# Shaping a minibinder for a STAS domain

The target is a STAS domain-containing protein from Oxalobacteraceae, possibly just one domain of it.

Target sequence: MMKPVMITISGELTIYQVAETRALLQRALTDHDGSDQLMLDLAGVTECDGAGVQLLLAFSQAVAAGGTDLVLCYVAPFLADLLREFGLGSRFAECAPAVAA

The starting binder has 78 residues and two helices: SKSSNKEFIKLLEKTYKELKKFAKKAVEEEAEEEGFSAKEKKKKMKKLLRRLERALKALIKPFMEQEEEEEEEEEEEN

In silico complex, binder last:
């Protein structure tokens, strides 16, 4: 039975966390069991820079090489704006949107 | 390992090239929708591409420095 894989990133997604973030994502790739999707829980991300954006895209390309879509969950407005600025507004699959109140 | 670092750097460089393509297309589309002059489009494009280049250099730097330190130690032993 396949287990859904959701990886949590908390705090800053910047140049200062590249080695730590890489290790987390690499472990997720190793533990991945062939699901069509790998989910990133980004609710706890409080800061991101251009290095963080490049790292997210690099990870997306790495999982895509194995046939897996990277899915971004709980993307805060500031991060969505940053991704859109770099032309990535529709590049990533997103978790199902919450129903508008 | 060193071979894992080299593969990671290659992935980052490939990603950078792809991100440049996305960023350029986004600026061109915004310029058409907003009616930017050619000067405004060039300025926004240059600024965005400079941010991407700085980010790539910062991403790679820690792994390049690790390799330089190992080379310096070997030279001192000789």
């Amino acid at each position: 039975m396949m287990k859904p894989v959701m990886i949590t990133i908390s705090g800053e997604l910047t140049i200062y966390q590249v080695a730590e973030t890489r290790a987390l994502l690499q472990r997720a790739l190793t533990d991945h069991d062939g699901s069509d999707q790998l989910m990133l829980d980004l609710a706890g991300v409080t800061e991101c820079d251009g290095a963080g954006v490049q790292l997210l895209l690099a990870f997306s390309q790495a999982v895509a090489a194995g046939g897996t879509d990277l899915v971004l969950c709980y993307v805060a407005p500031f991060l969505a704006d940053l991704l859109r600025e770099f032309g990535l507004g529709s590049r990533f699959a997103e978790c199902a949107p919450a129903v508008a109140a | 390992s060193k071979s894992s670092n080299k593969e990671f750097i290659k992935l980052l460089e490939k990603t950078y090239k792809e991100l440049k393509k996305f960023a350029k297309k986004a600026v061109e589309e915004e310029a058409e929708e907003e009616g930017f002059s050619a000067k405004e489009k060039k300025k926004k494009m240059k600024k965005l591409l400079r941010r991407l280049e700085r980010a790539l250099k910062a991403l790679i730097k820690p792994f390049m420095e690790q390799e330089e330190e190992e080379e310096e130690e070997e030279e001192e032993e000789n």

The site is mostly helical, taking in target V18 to Q26, G50 to A62 and L82 to F86, plus loop residues I15, G87, L88 and R91. All structures and binding effects here are computed, not measured. Each trial modifies the incumbent, the best design so far.

## Trial 1

Problem: Is the L12I/L59F variant predicted to bind more strongly or more weakly than the starting design?

Solution: Far more weakly, with no reliable pose. Binder L59 sits against target V18, A51 and Q54, while binder L12 grazes target A58. Phenylalanine may be too bulky, but either swap could be responsible.

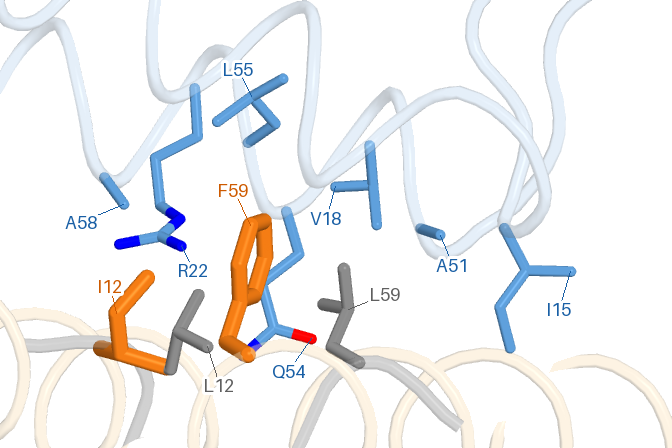
L12I/L59F near target V18, A51, Q54 and A58, with old side chains gray, new ones orange and target residues blue. The close-ups each come from a single predicted structure, whose polar contacts are dashed; the discussion ignores those that don't recur across predictions.

## Trial 2

Problem: Would E71A change predicted binding?

Solution: Essentially no, so the incumbent stays. Neither side chain at this helix 2 position keeps contact with the target.

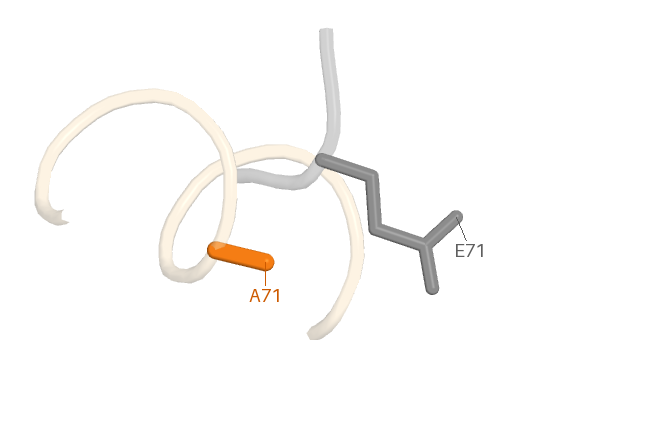
E71A, with the old binder laid onto the new pose and no target residue close enough to draw.

## Trial 3

Problem: In which direction does L11S push predicted binding?

Solution: Sharply downward. Binder L11, in helix 1, rests on target A58. Small, polar serine probably cannot replace that hydrophobic cover, and the model finds no dependable placement.

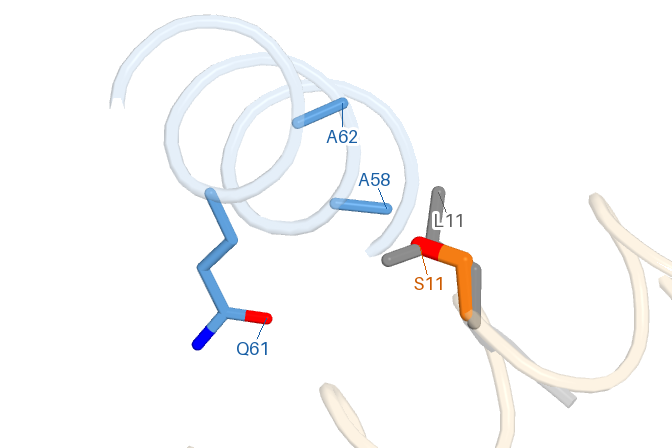
L11S near target A58, Q61 and A62.

## Trial 4

Problem: Is T15A/E32K tolerated without loss of predicted affinity?

Solution: Yes, and it even improves, making this the incumbent. Like threonine, binder A15 lies against target L57 and A58, but it hydrogen-bonds to target Q61 through its backbone. Binder L11, Y16 and L19 gain packing, suggesting that helix 1 settles closer. Binder position 32 makes no steady contact, though its share is untested.

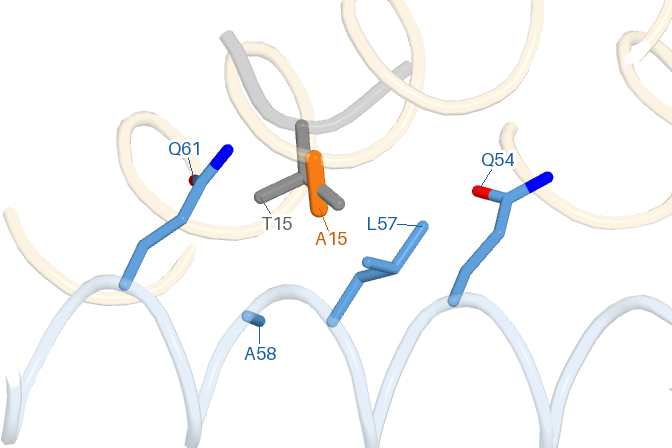
T15A near target L57, A58 and Q61.

## Trial 5

Problem: Is L56H positive, negative or null for predicted affinity?

Solution: Positive, most likely, and it is carried forward. Binder L56 only brushes target Q54, whereas histidine hydrogen-bonds to it. That polar match plausibly outweighs the lost contact between binder A55 and target A51.

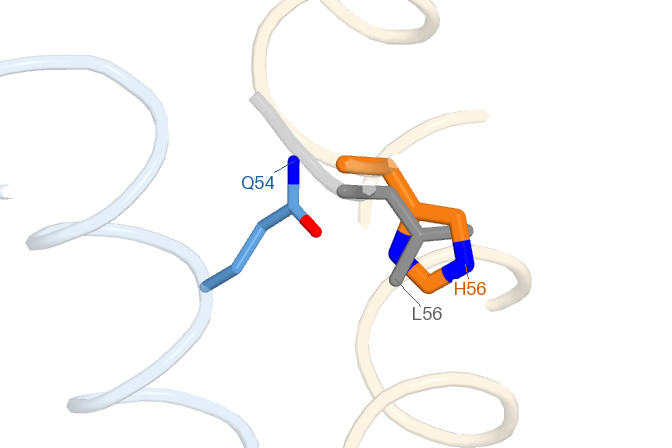
L56H beside target Q54.

## Trial 6

Problem: Is the F63A variant expected to be a stronger or weaker binder than the incumbent?

Solution: A weaker one. The binder's ring covers target V18, while alanine merely skims target R22, so hydrophobic reach seems to matter. Binder S4 also loses its backbone hydrogen bond to target R22.

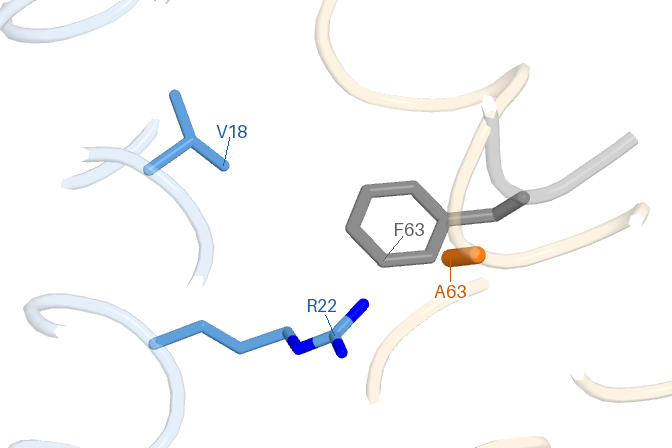
F63A near target V18 and R22.

## Trial 7

Problem: Would R51M make the modelled binding any different?

Solution: Yes, weaker. Binder R51 both leans on target F86 and forms a salt bridge with target E85. Methionine keeps only the packing, which points to the value of the charge.

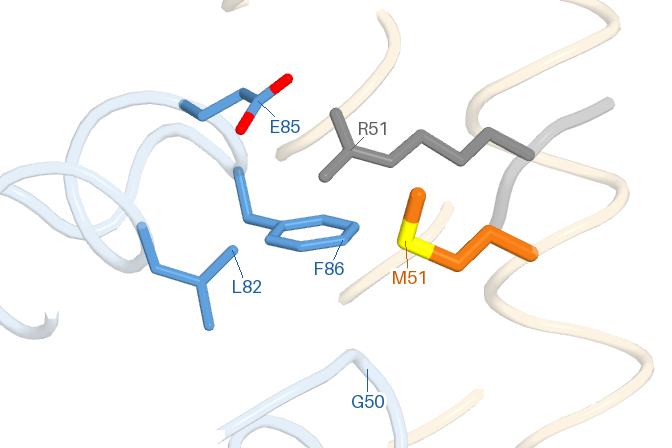
R51M near target E85 and F86.

## Trial 8

Problem: Which way does F8Y/Y16F move predicted binding?

Solution: Downward. Binder F8 touches target V18, R22 and L55, but tyrosine retains only R22, perhaps because its hydroxyl suits the greasy patch poorly. Binder position 16 grazes target Q54 either way, although that swap cannot be cleared.

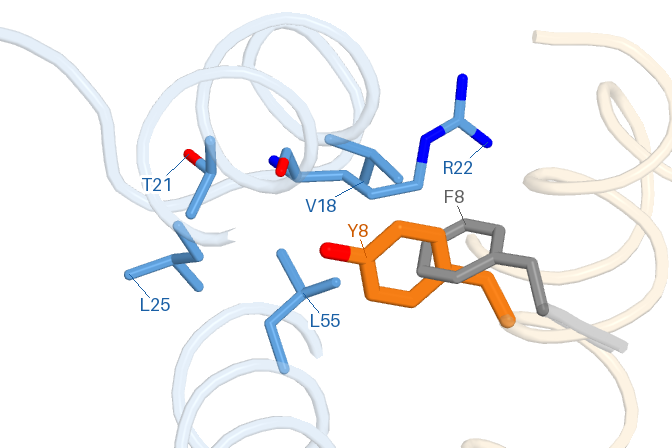
F8Y near target V18, R22 and L55.

## Trial 9

Problem: Does predicted affinity survive E18A/F22D?

Solution: No, much is lost. Alanine removes binder E18's hydrogen bond to target Q61 and salt bridge to target R91. Binder D22 stays against target G87 and L88 and trades phenylalanine's packing on R91 for a salt bridge. That new charge pair evidently cannot offset the combined losses.

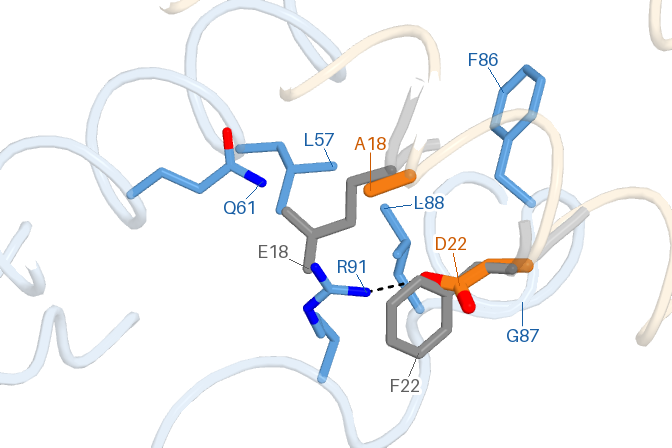
E18A/F22D near target Q61, G87, L88 and R91.

## Trial 10

Problem: How does S4A/K14R rate for predicted affinity?

Solution: Null, most likely, and the incumbent stands. Binder A4 loses serine's side-chain hydrogen bond to target R22 but keeps the backbone one. Binder R14 touches target Q61 less than lysine does. Neither loss appears costly.

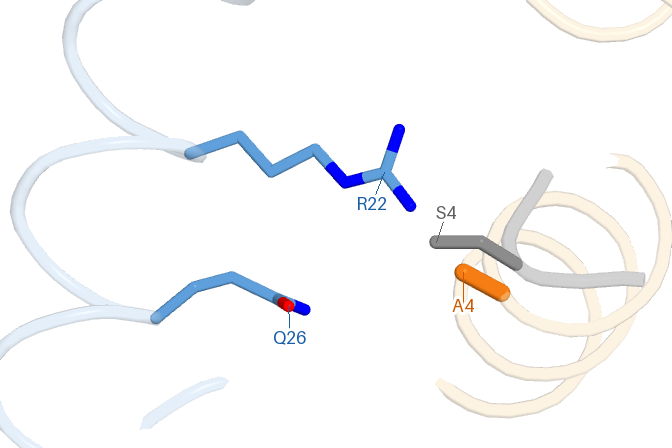
S4A near target R22 and Q26.

## Trial 11

Problem: Which better describes the L19I/L59F variant in the model, stronger or weaker?

Solution: Much weaker, without a trustworthy pose. Binder L19 nestles among target V53, Q54, L57, F86 and L88, where isoleucine's different branching may fit badly. L59F has now featured in two steep drops, making it a suspect, though never tested alone.

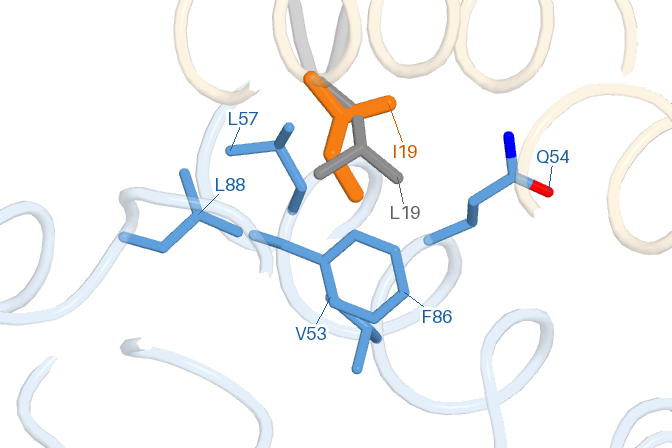
L19I near target V53, Q54, L57, F86 and L88.

## Trial 12

Problem: Would A23W alter how tightly the binder is predicted to hold?

Solution: Yes, it holds far more weakly. Binder A23 makes a backbone-to-backbone hydrogen bond with target F86. So close an approach probably leaves no room for tryptophan, and no convincing complex emerges.

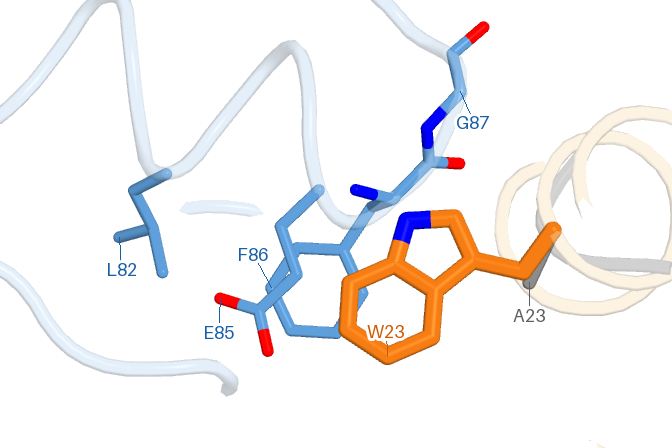
A23W laid onto the earlier design's pose, near target E85, F86 and G87.

## Trial 13

Problem: Where does F8K send predicted binding?

Solution: Steeply downward, leaving the pose uncertain. Lysine would replace the binder's ring with a positive charge beside target R22 and the hydrophobic V18 and L55, probably a mismatch on both counts.

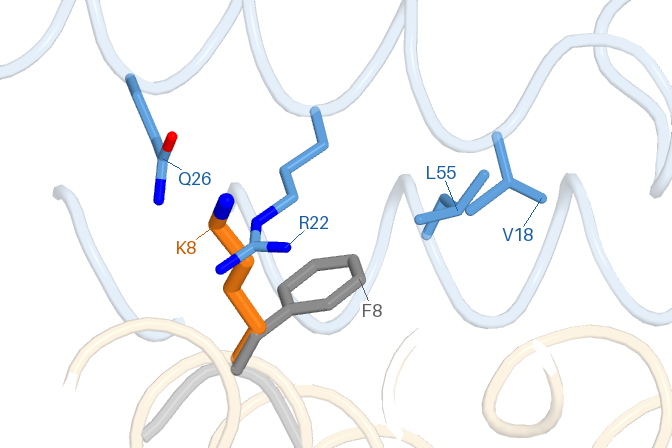
F8K laid onto the earlier design's pose, near target V18, R22 and L55.

## Trial 14

Problem: Is L52F tolerated with predicted affinity intact?

Solution: No, affinity falls. Binder F52 still meets target F86, but leucine's backbone hydrogen bond to target Q54 disappears, as does binder L19's contact with target V53. The larger ring may wedge the surfaces apart.

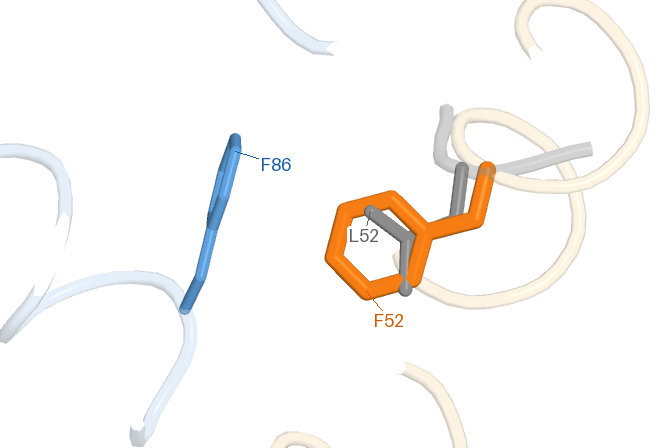
L52F beside target F86.

## Trial 15

Problem: Is the computed effect of N5W/E18D on affinity positive, negative or null?

Solution: Negative, most likely. Binder W5 gives up asparagine's hydrogen bond to target R22 and just brushes target Q26. Binder D18 still bonds to target Q61 but seems too short to bridge to target R91. Either loss could contribute.

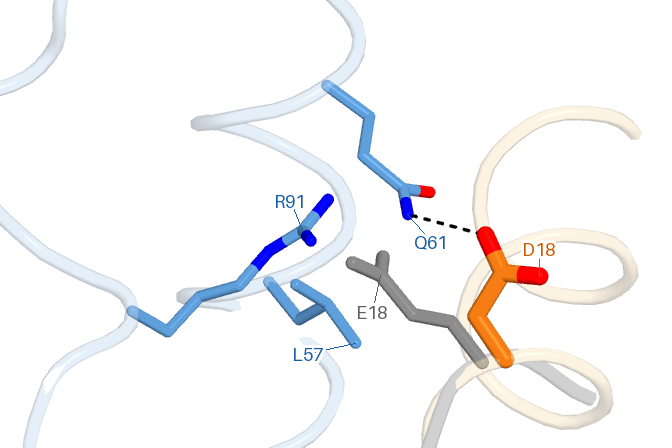
E18D near target L57, Q61 and R91.

## Trial 16

Problem: Should the N5L/F22R variant be a stronger or weaker binder, by prediction?

Solution: A stronger one, and it becomes the incumbent. Binder R22 preserves packing on target G87, L88 and R91 and adds a hydrogen bond to G87's backbone, despite the like charge of R91. Binder L5 drops the hydrogen bond to target R22, so that bond looks dispensable. Neither swap can claim the gain alone.

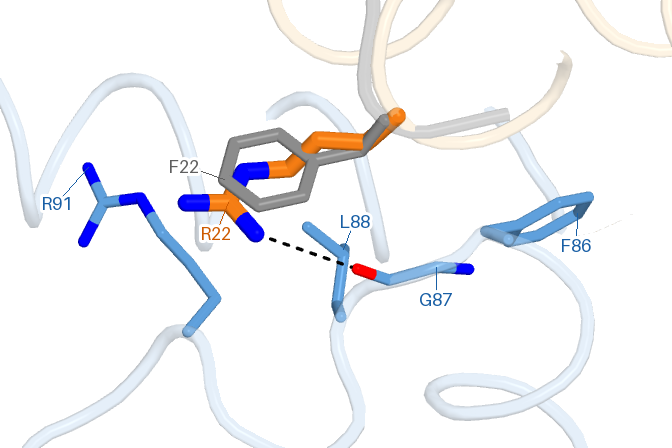
F22R near target G87, L88 and R91.

## Trial 17

Problem: Would L52I/P62L make any difference to predicted binding?

Solution: Yes, it strengthens, and both swaps are kept. Binder I52 preserves the packing on target F86 and the backbone bond to target Q54. Binder L62 lightly reaches target I15, V18 and A19, and removing proline may steady helix 2. Binder L5, A55 and F63 gain packing while binder H56 loses its hydrogen bond, so the cause is hard to assign.

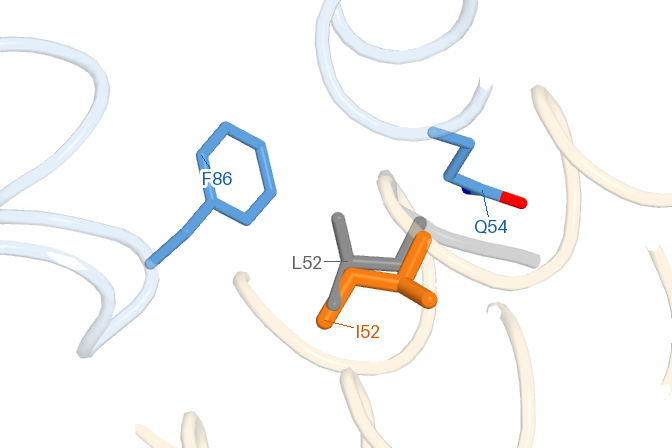
L52I near target Q54 and F86.

## Trial 18

Problem: In which direction does F8I/E18Y shift modelled binding?

Solution: Downward. Binder I8 keeps target R22 and picks up L25, but abandons L55 and A58. Binder Y18 hydrogen-bonds to target R91, yet forfeits glutamate's salt bridge and its bond to target Q61. Both changes may cost.

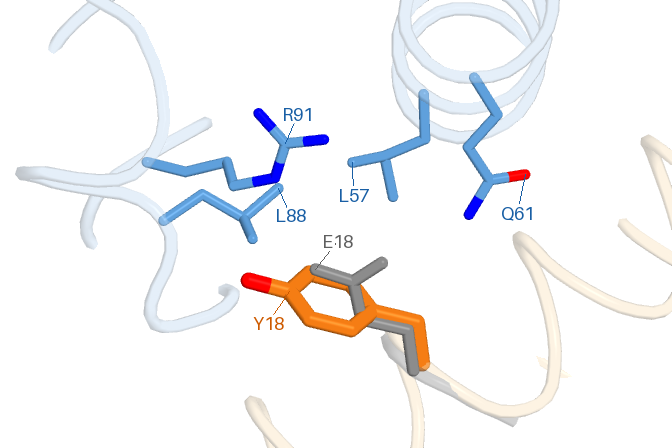
E18Y near target L57, Q61 and R91.

## Trial 19

Problem: Can the binder take L12Y without losing predicted affinity?

Solution: No, the loss is large. Binder L12 only skirts target Q54 and A58, whereas tyrosine presses on target L55 and A58. Binder L5 and F63 each lose a contact, perhaps through crowding, but the contacts hardly explain so large a drop.

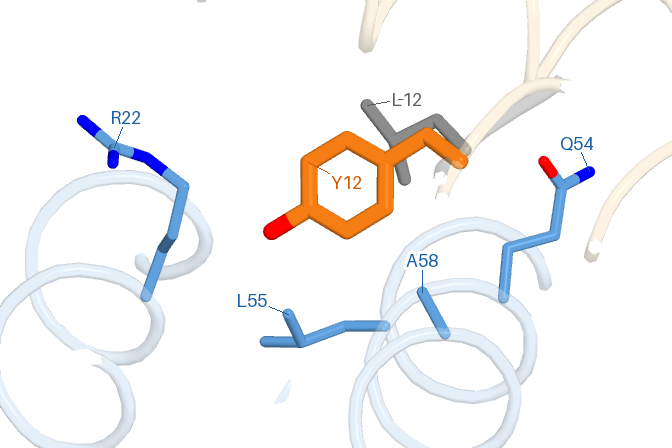
L12Y near target Q54, L55 and A58.

## The final design

The best design comes from trial 17 and carries N5L/T15A/F22R/E32K/L52I/L56H/P62L. It is predicted to bind far better than the start, with a confidently modelled interface.

Final sequence: SKSSLKEFIKLLEKAYKELKKRAKKAVEEEAKEEGFSAKEKKKKMKKLLRRIERAHKALIKLFMEQEEEEEEEEEEEN

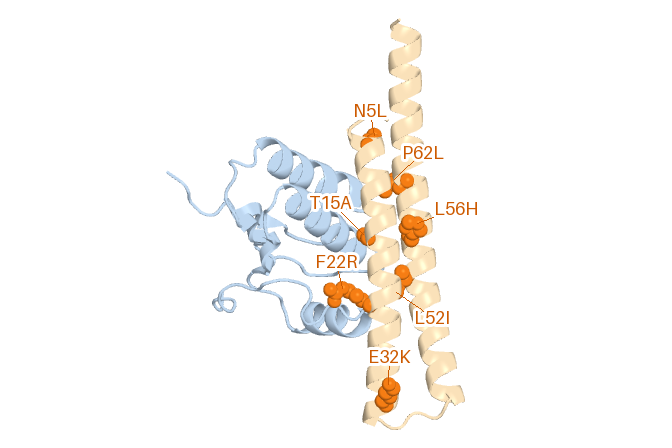
The final complex, with the target pale blue, the binder pale orange and side chains that differ from the start as orange spheres.

## What this target wants

The predictions favor a closely fitted hydrophobic core. Binder F8 covers target R22, L55 and A58, binder L11 meets target A62, and binder F63 covers target V18. Binder L19 and I52 lie against target F86, and binder L59 against target V18 and A51. Alanine suits the close approaches at binder positions 15 and 23.

Around that core, they favor binder E18 pairing with target Q61 and R91, binder R51 with target E85, and histidine at binder position 56 near target Q54. Arginine at binder position 22 and leucines at 5 and 62 also belong to the best design, though each arrived with a second swap.

They disfavor polar replacements at binder positions 8 and 11, trimming F63, and giving up either salt bridge. They also disfavor large aromatic rings at binder positions 12, 23 and 52, and possibly at 59.